The target is a DUF1508 domain-containing protein from Conexibacter.

Target sequence: MEEELPTFSYVIEPLPPSQLGRRWRWQLYRGERLLAAGWHYGQRQALGALRTATSRALHELAGIVALRPERATTEGRFAAGLTVQLTCGELRCILAPRLEPTAAAARSA

Starting minibinder: SLANLRTHEVPTEDGVFVVTVPPGIPESEVDETMREFRRFFPNASEADVEELRRFLEEMRRAQ

A model of the two together, with the target as the first chain:
């Protein structure tokens, strides 16, 4: 028996520009369940928030209190559209872009 | 300006809303943020809604 890494999916997208600048909205899912959402005025900062939220979700899934979830790292560069392996301590998971809703997804809902 | 950003997390029974805003956010962004919160977390309690509203109003008035 192999153990698969838990998989989370994400959305990150720019919002229309506002008077203060461009916001980047992010969402974190496990399957169809939304776990967290938010936004930030920088894409890098939004990806950072997403990484931290994923680490917390990973610890929660493992039944462990997340002591330093912001210390999670990725294997390689983490940028919008990329699938990465996230590591925090001994815990690991896959964080992948969520497929966009399409006509097919809208039809099945 | 985007100086002195503050982050606030609103945990709900369905998930966590994480908002980061600068001082002086316009009222339209407060309204939009409240609308998005309710859309993402429709089962949020009135206490959760009020907590987020209070934080955003504090930031709207901050300079």
């Amino acid at each position: 028996m192999e153990e698969e890494l838990p998989t989370f999916s994400y959305v990150i997208e720019p919002l229309p520009p506002s008077q203060l600048g461009r916001r980047w909205r992010w969402q974190l899912y496990r399957g169809e369940r939304l776990l967290a959402a938010g936004w930030h005025y920088g894409q890098r900062q939004a990806l950072g928030a997403l990484r931290t939220a994923t680490s917390r979700a990973l610890h929660e899934l493992a039944g462990i209190v997340a002591l330093r979830p912001e210390r999670a790292t990725t294997e390689g560069r983490f940028a919008a559209g990329l699938t990465v392996q996230l590591t925090c301590g001994e815990l690991r998971c896959i964080l992948a872009p969520r497929l966009e809703p399409t006509a097919a997804a809208a039809r099945s809902a | 300006s985007l100086a002195n950003l503050r982050t606030h997390e609103v945990p709900t029974e369905d998930g966590v809303f994480v908002v980061t805003v600068p001082p002086g956010i316009p009222e339209s962004e407060v309204d939009e943020t409240m609308r998005e919160f309710r859309r993402f977390f429709p089962n949020a309690s009135e206490a959760d809604v009020e907590e987020l509203r209070r934080f955003l109003e504090e930031m709207r008035r901050a300079q």

All structures and binding effects described here were predicted by computation, and none was measured in a laboratory.

## Variant 1: F40Q

The starting design served as the baseline. Its helix residue F40 rested against the target's R25, Q27, L34 and A37. F40Q was predicted to weaken binding. Glutamine only grazed those four residues, suggesting that in this setting the broad aromatic ring covered the patch better than a slim, polar side chain.

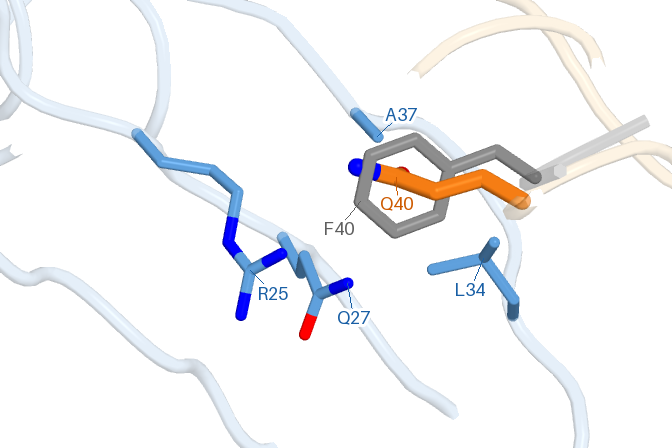
F40Q beside target R25, Q27, L34 and A37, with the old side chain in gray, the new one in orange and the target's residues in blue. These views use one predicted model apiece and draw its polar contacts as dashes; the text follows the consensus of the predictions, so the two can differ.

## Variant 2: V16Q + I25M

Binder V16, in the second strand, made backbone hydrogen bonds with target L35 and A37, while loop residue I25 lay against target L20. The pair brought a predicted loss. Q16 kept the backbone bonds, but M25 scarcely reached L20, and binder P26 lost contact with it too. A loosened loop may have contributed, though neither mutation was tested alone.

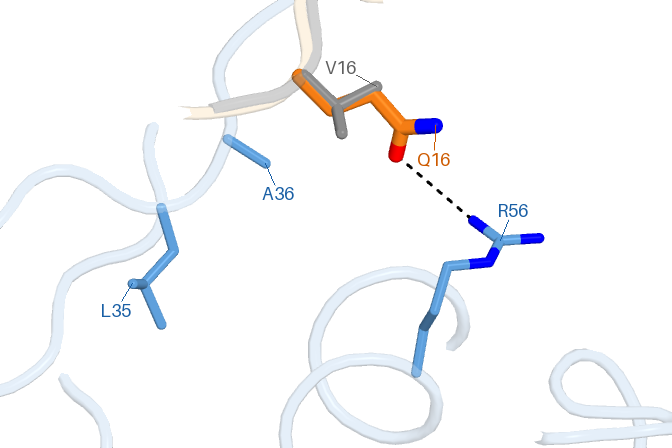
V16Q with target L35, A36 and R56.

## Variant 3: F40Q + F41G

Binder F40 covered target R25, Q27, L34 and A37, and its loop neighbor F41 sat on target L34, A36 and A37. Replacing both made a far poorer predicted binder, with no reliable bound structure. Since F40Q alone had cost less, F41G probably added to the damage. Glycine has no side chain to cover a hydrophobic patch, and it also makes the backbone more flexible.

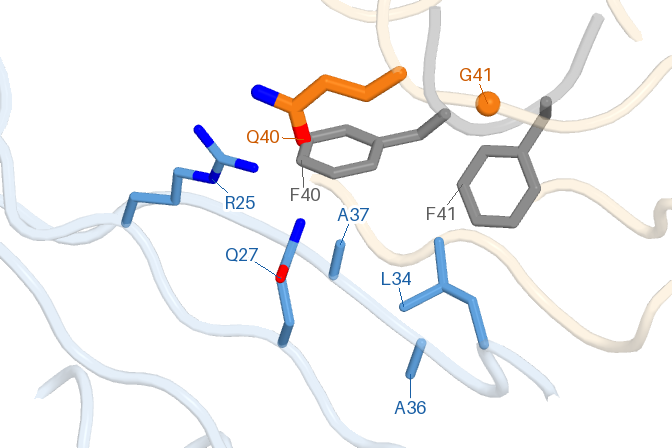
F40Q + F41G with target R25, Q27, L34, A36 and A37.

## Variant 4: V16A

Binder V16 paired through its backbone with target L35 and A37. With alanine there, predicted binding was essentially unchanged, and the baseline stayed. Both backbone pairings survived, although binder F41 slipped off target A37. Main-chain hydrogen bonds do not require a particular side chain, which likely explains why a smaller one was tolerated.

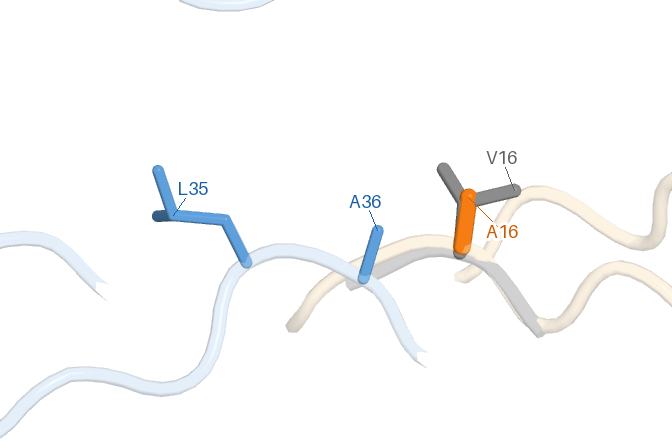
V16A with target L35 and A36.

## Variant 5: V19L + E36Q

Binder V19 only brushed target W39, while helix residue E36 leaned on W39 and formed a salt bridge with target R25. The variant showed no clear predicted gain or loss and was not kept. L19 remained marginal, Q36 stayed on W39 and hydrogen-bonded to R25, and binder T20 gained a hydrogen bond to target H40. A neutral polar partner for R25 seemed adequate in this combination.

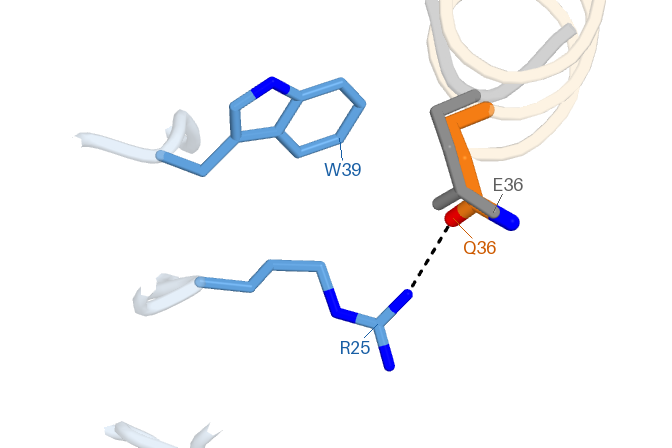
E36Q with target R25 and W39.

## Variant 6: V16A + F41S

These mutations changed binder V16, backbone-bonded to target L35 and A37, and F41, which lay over target L34, A36 and A37. The result was a large predicted loss, and the complex could not be modelled with confidence. V16A had been harmless alone, so F41S was the likely cause. A small, polar serine is a poor match for leucine and alanine surfaces.

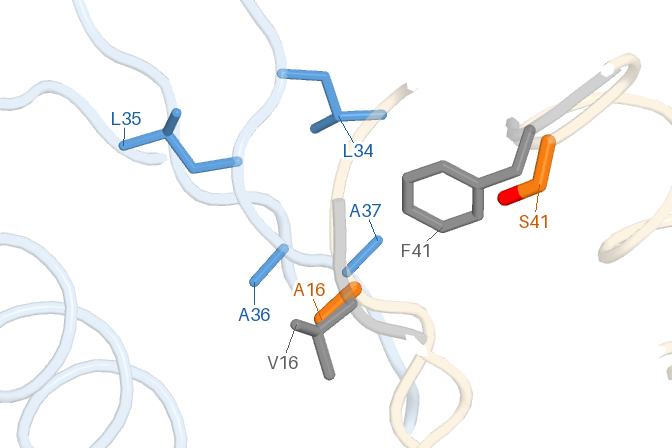
V16A + F41S with target L34, L35, A36 and A37.

## Variant 7: G24S + F41H

Binder G24 sat in a loop just within reach of target L20, and F41 contacted target L34, A36 and A37. Together the mutations were predicted to weaken binding sharply. Neither S24 nor H41 held a consistent contact with the target. Histidine is aromatic but more polar than phenylalanine, so a ring alone may not suffice at 41, although G24S could share the blame.

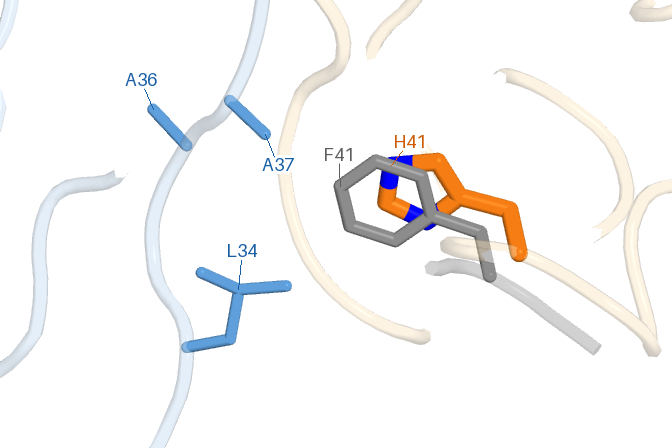
F41H with target L34, A36 and A37.

## Variant 8: T20S + I25V

Binder T20, in the second strand, packed against target H40, and I25 against target L20. Trimming both gave a better predicted binder, which became the baseline. S20 stayed on H40 and added a backbone hydrogen bond with target W39, while V25 lightly touched target L20 and Y41. Smaller side chains may have let the strand settle closer to the target, but the credit belonged to the pair.

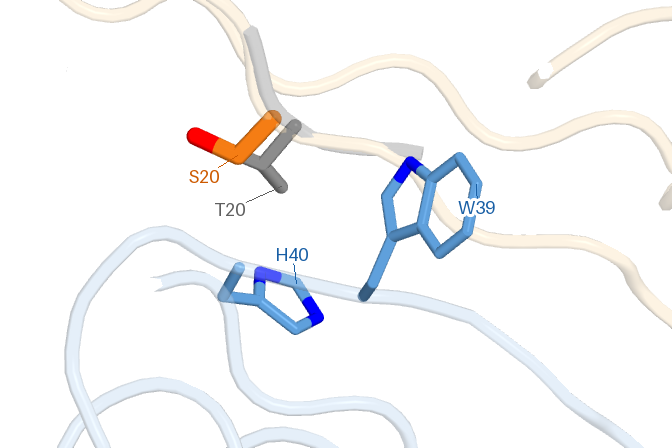
T20S with target W39 and H40.

## Variant 9: G15Y + V18L

Binder G15 had only glancing contact with target L35. Binder V18 rested on target W26 and made backbone hydrogen bonds with target A37 and W39. Enlarging both produced a large predicted loss and left no dependable binding pose. Tyrosine may have strained a backbone shape suited to glycine, or leucine may have crowded W26 and disturbed the strand pairing. The two effects could not be separated.

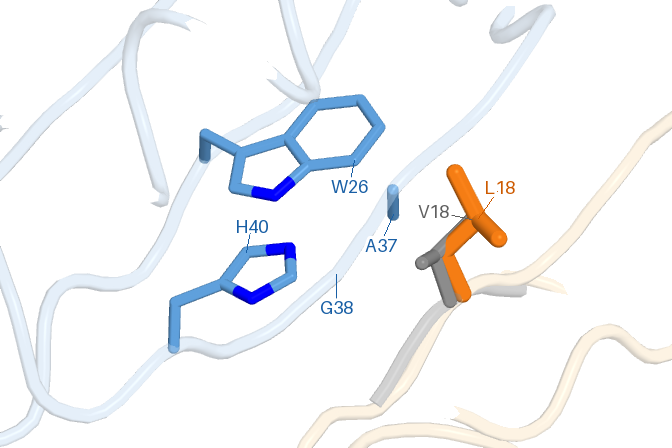
V18L with target W26, A37, G38 and H40.

## Variant 10: P11F

P11, in the binder's first strand, had no lasting contact with the target. P11F was predicted to strengthen binding and was carried forward. The new ring lay against R56 on the target's helix, while binder V19 lost its packing on target W39 and F41 its packing on target A37. An aromatic face suits arginine's flat, charged end and its aliphatic stem, a plausible source of the gain. Removing proline may also have helped the strand.

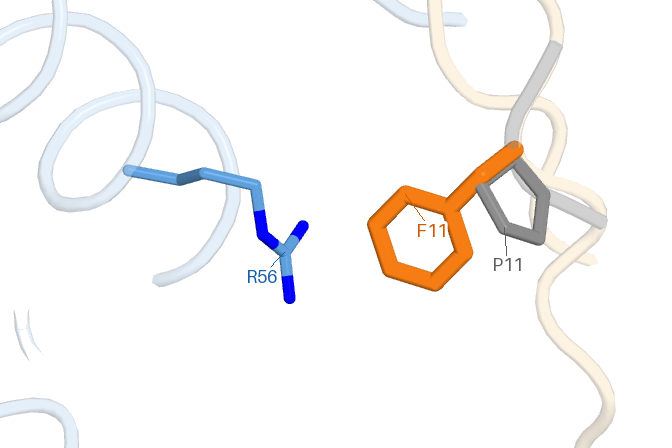
P11F with target R56.

## Variant 11: E36D

Binder E36 packed against target R25 and W39 and formed a salt bridge with R25. Shortening it left predicted binding about level, so glutamate was retained. D36 kept the salt bridge and the packing on W39, and added a hydrogen bond to W39. With the earlier E36Q result, this suggested that several polar side chains could serve here.

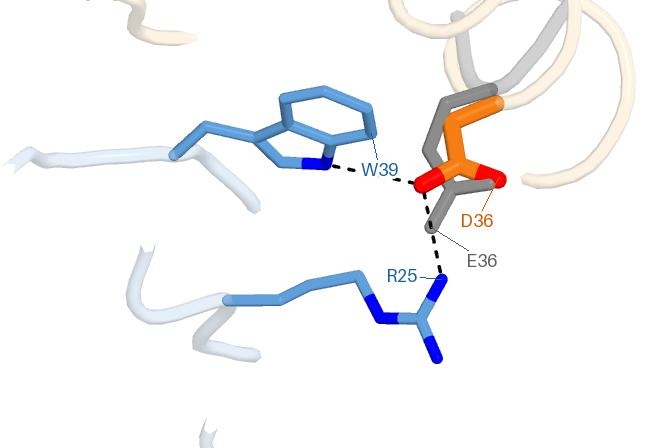
E36D with target R25 and W39.

## Variant 12: S20V + E29D

In the model of this baseline, binder S20 only skimmed target W39, H40 and Y41. Helix residue E29 hydrogen-bonded to target S18 and Y41 and lay against target S18 and R23. The double mutant was a poorer predicted binder. V20 packed on H40, and D29 formed a salt bridge with R23 and kept the Y41 bond, but lost S18. Aspartate's shorter reach or the return of a branched residue at 20 could have been responsible.

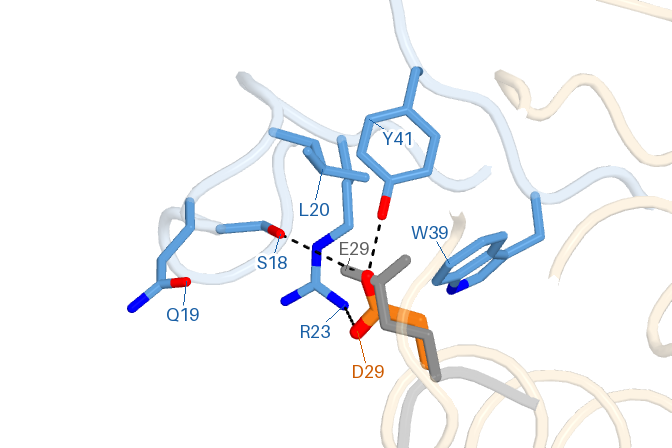
E29D with target S18, Q19, L20, R23, W39 and Y41.

## Variant 13: V19I + R39L

Binder V19 was at the fringe of target W39, and binder R39 placed its positive charge near that of target R25. Predicted binding hardly moved, and the baseline stood. I19 packed on W39, L39 made no regular target contact, and binder S20 gained a hydrogen bond to target H40, while binder E32 came away from W39. Removing a like-charge pair might be expected to help, but the combination showed no net benefit.

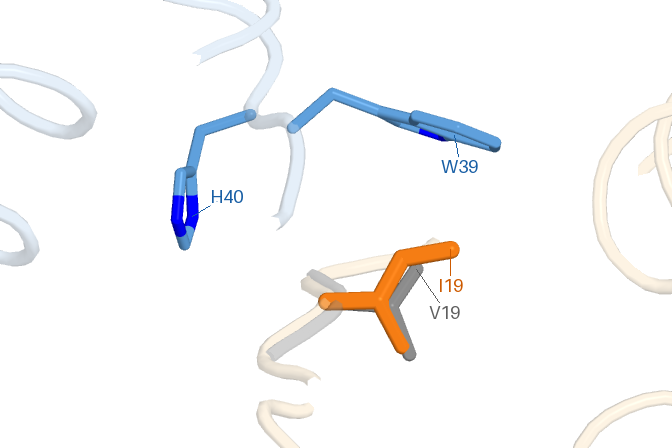
V19I with target W39 and H40.

## Variant 14: E29S

Binder E29 bridged target S18 and Y41 with hydrogen bonds and also touched target R23. E29S came out as a predicted loss. Serine made no stable target contact, and binder P26 left target Q19, although binder V19 gained packing on target W39. This single mutation suggested that glutamate's reach and carboxylate helped secure the target's loops, consistent with the loss when E29D was included.

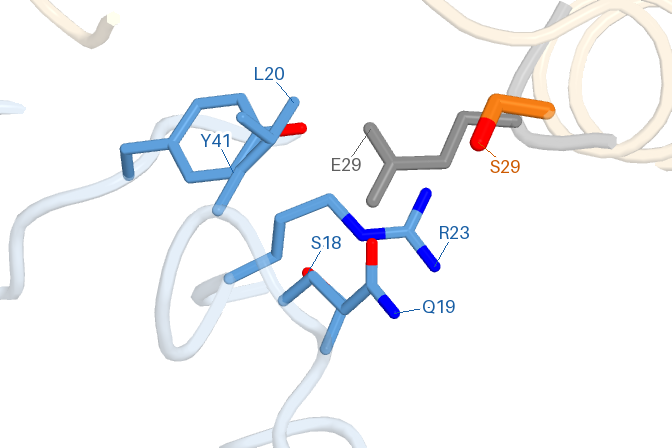
E29S with target S18, Q19, L20, R23 and Y41.

## Variant 15: T33I + F40Q

On the binder's helix, T33 contacted target W39, and F40 covered target R25, Q27, L34 and A37. The combination gave a predicted gain and became the baseline. I33 packed on W39, and Q40 retained L34 and A37. Elsewhere, binder L5 gained contact with target Y41 and Q45, and binder V18 with target H40. Binder L2, P26 and E32 lost their packing on target L20, Q19 and W39, respectively.

Isoleucine is more hydrophobic than threonine and may have suited the tryptophan better. However, T33I was never tested alone, and F40Q had been unfavorable only on an earlier baseline, so neither could be credited individually.

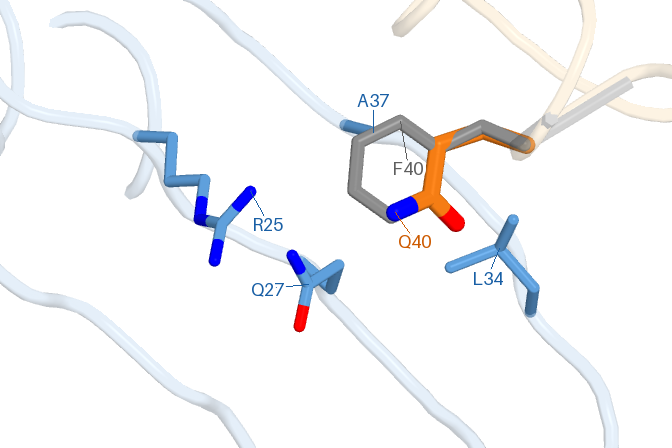
F40Q with target R25, Q27, L34 and A37.

## Variant 16: D14N

Binder D14, in a loop, made only faint contact with target L34 and L35. D14N was neutral for predicted binding and was not adopted. Asparagine was similarly peripheral, and binder P22 lost contact with target L20. The charge at this edge of the interface apparently mattered little.

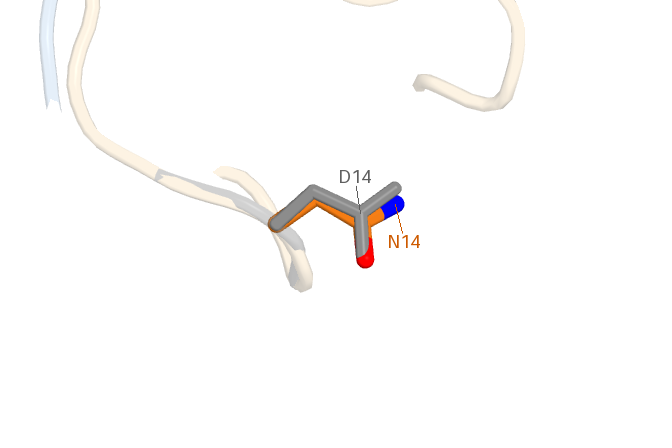
D14N, with no target residue close enough to be drawn.

## The final design

The best design was variant 15, carrying P11F + T20S + I25V + T33I + F40Q. It was a far better predicted binder than the start, with a confidently modelled interface.

Final sequence: SLANLRTHEVFTEDGVFVVSVPPGVPESEVDEIMREFRRQFPNASEADVEELRRFLEEMRRAQ

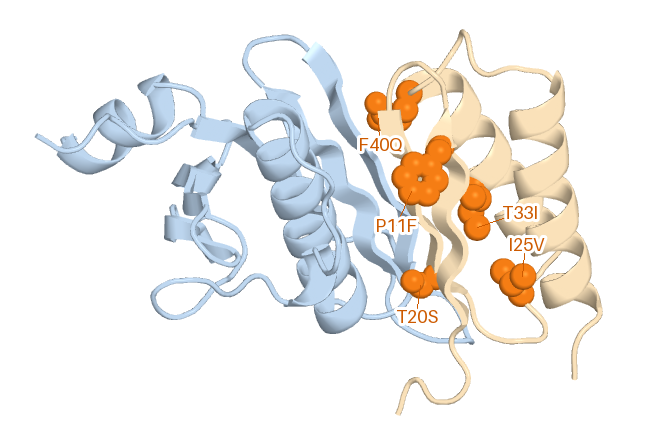
The final complex, with the target in pale blue, the binder in pale orange and the side chains that differ from the start as orange spheres.

## What the target wants

The predictions favored a binder strand running along the target's, with backbone hydrogen bonds from binder positions 16, 18 and 20 to target L35, A37, W39 and Y41. Position 16 accepted valine or alanine, while the best design kept valine at 18 against target W26 and had a small serine at 20.

Around this strand, they favored phenylalanine at binder position 41 over target L34, A36 and A37, and another at 11 against target R56, which also formed a salt bridge with binder E9. Isoleucine at 33 on target W39 and glutamine at 40 were favorable together. Binder position 29 did best as glutamate, reaching target S18, R23 and Y41, whereas 36 tolerated acidic or amide side chains facing target R25.

The predictions argued against small or polar replacements for binder F41, shortening E29, and adding bulk at 15 and 18 together. They also cautioned against judging a mutation outside its context, since F40Q weakened predicted binding alone yet belonged to the best design.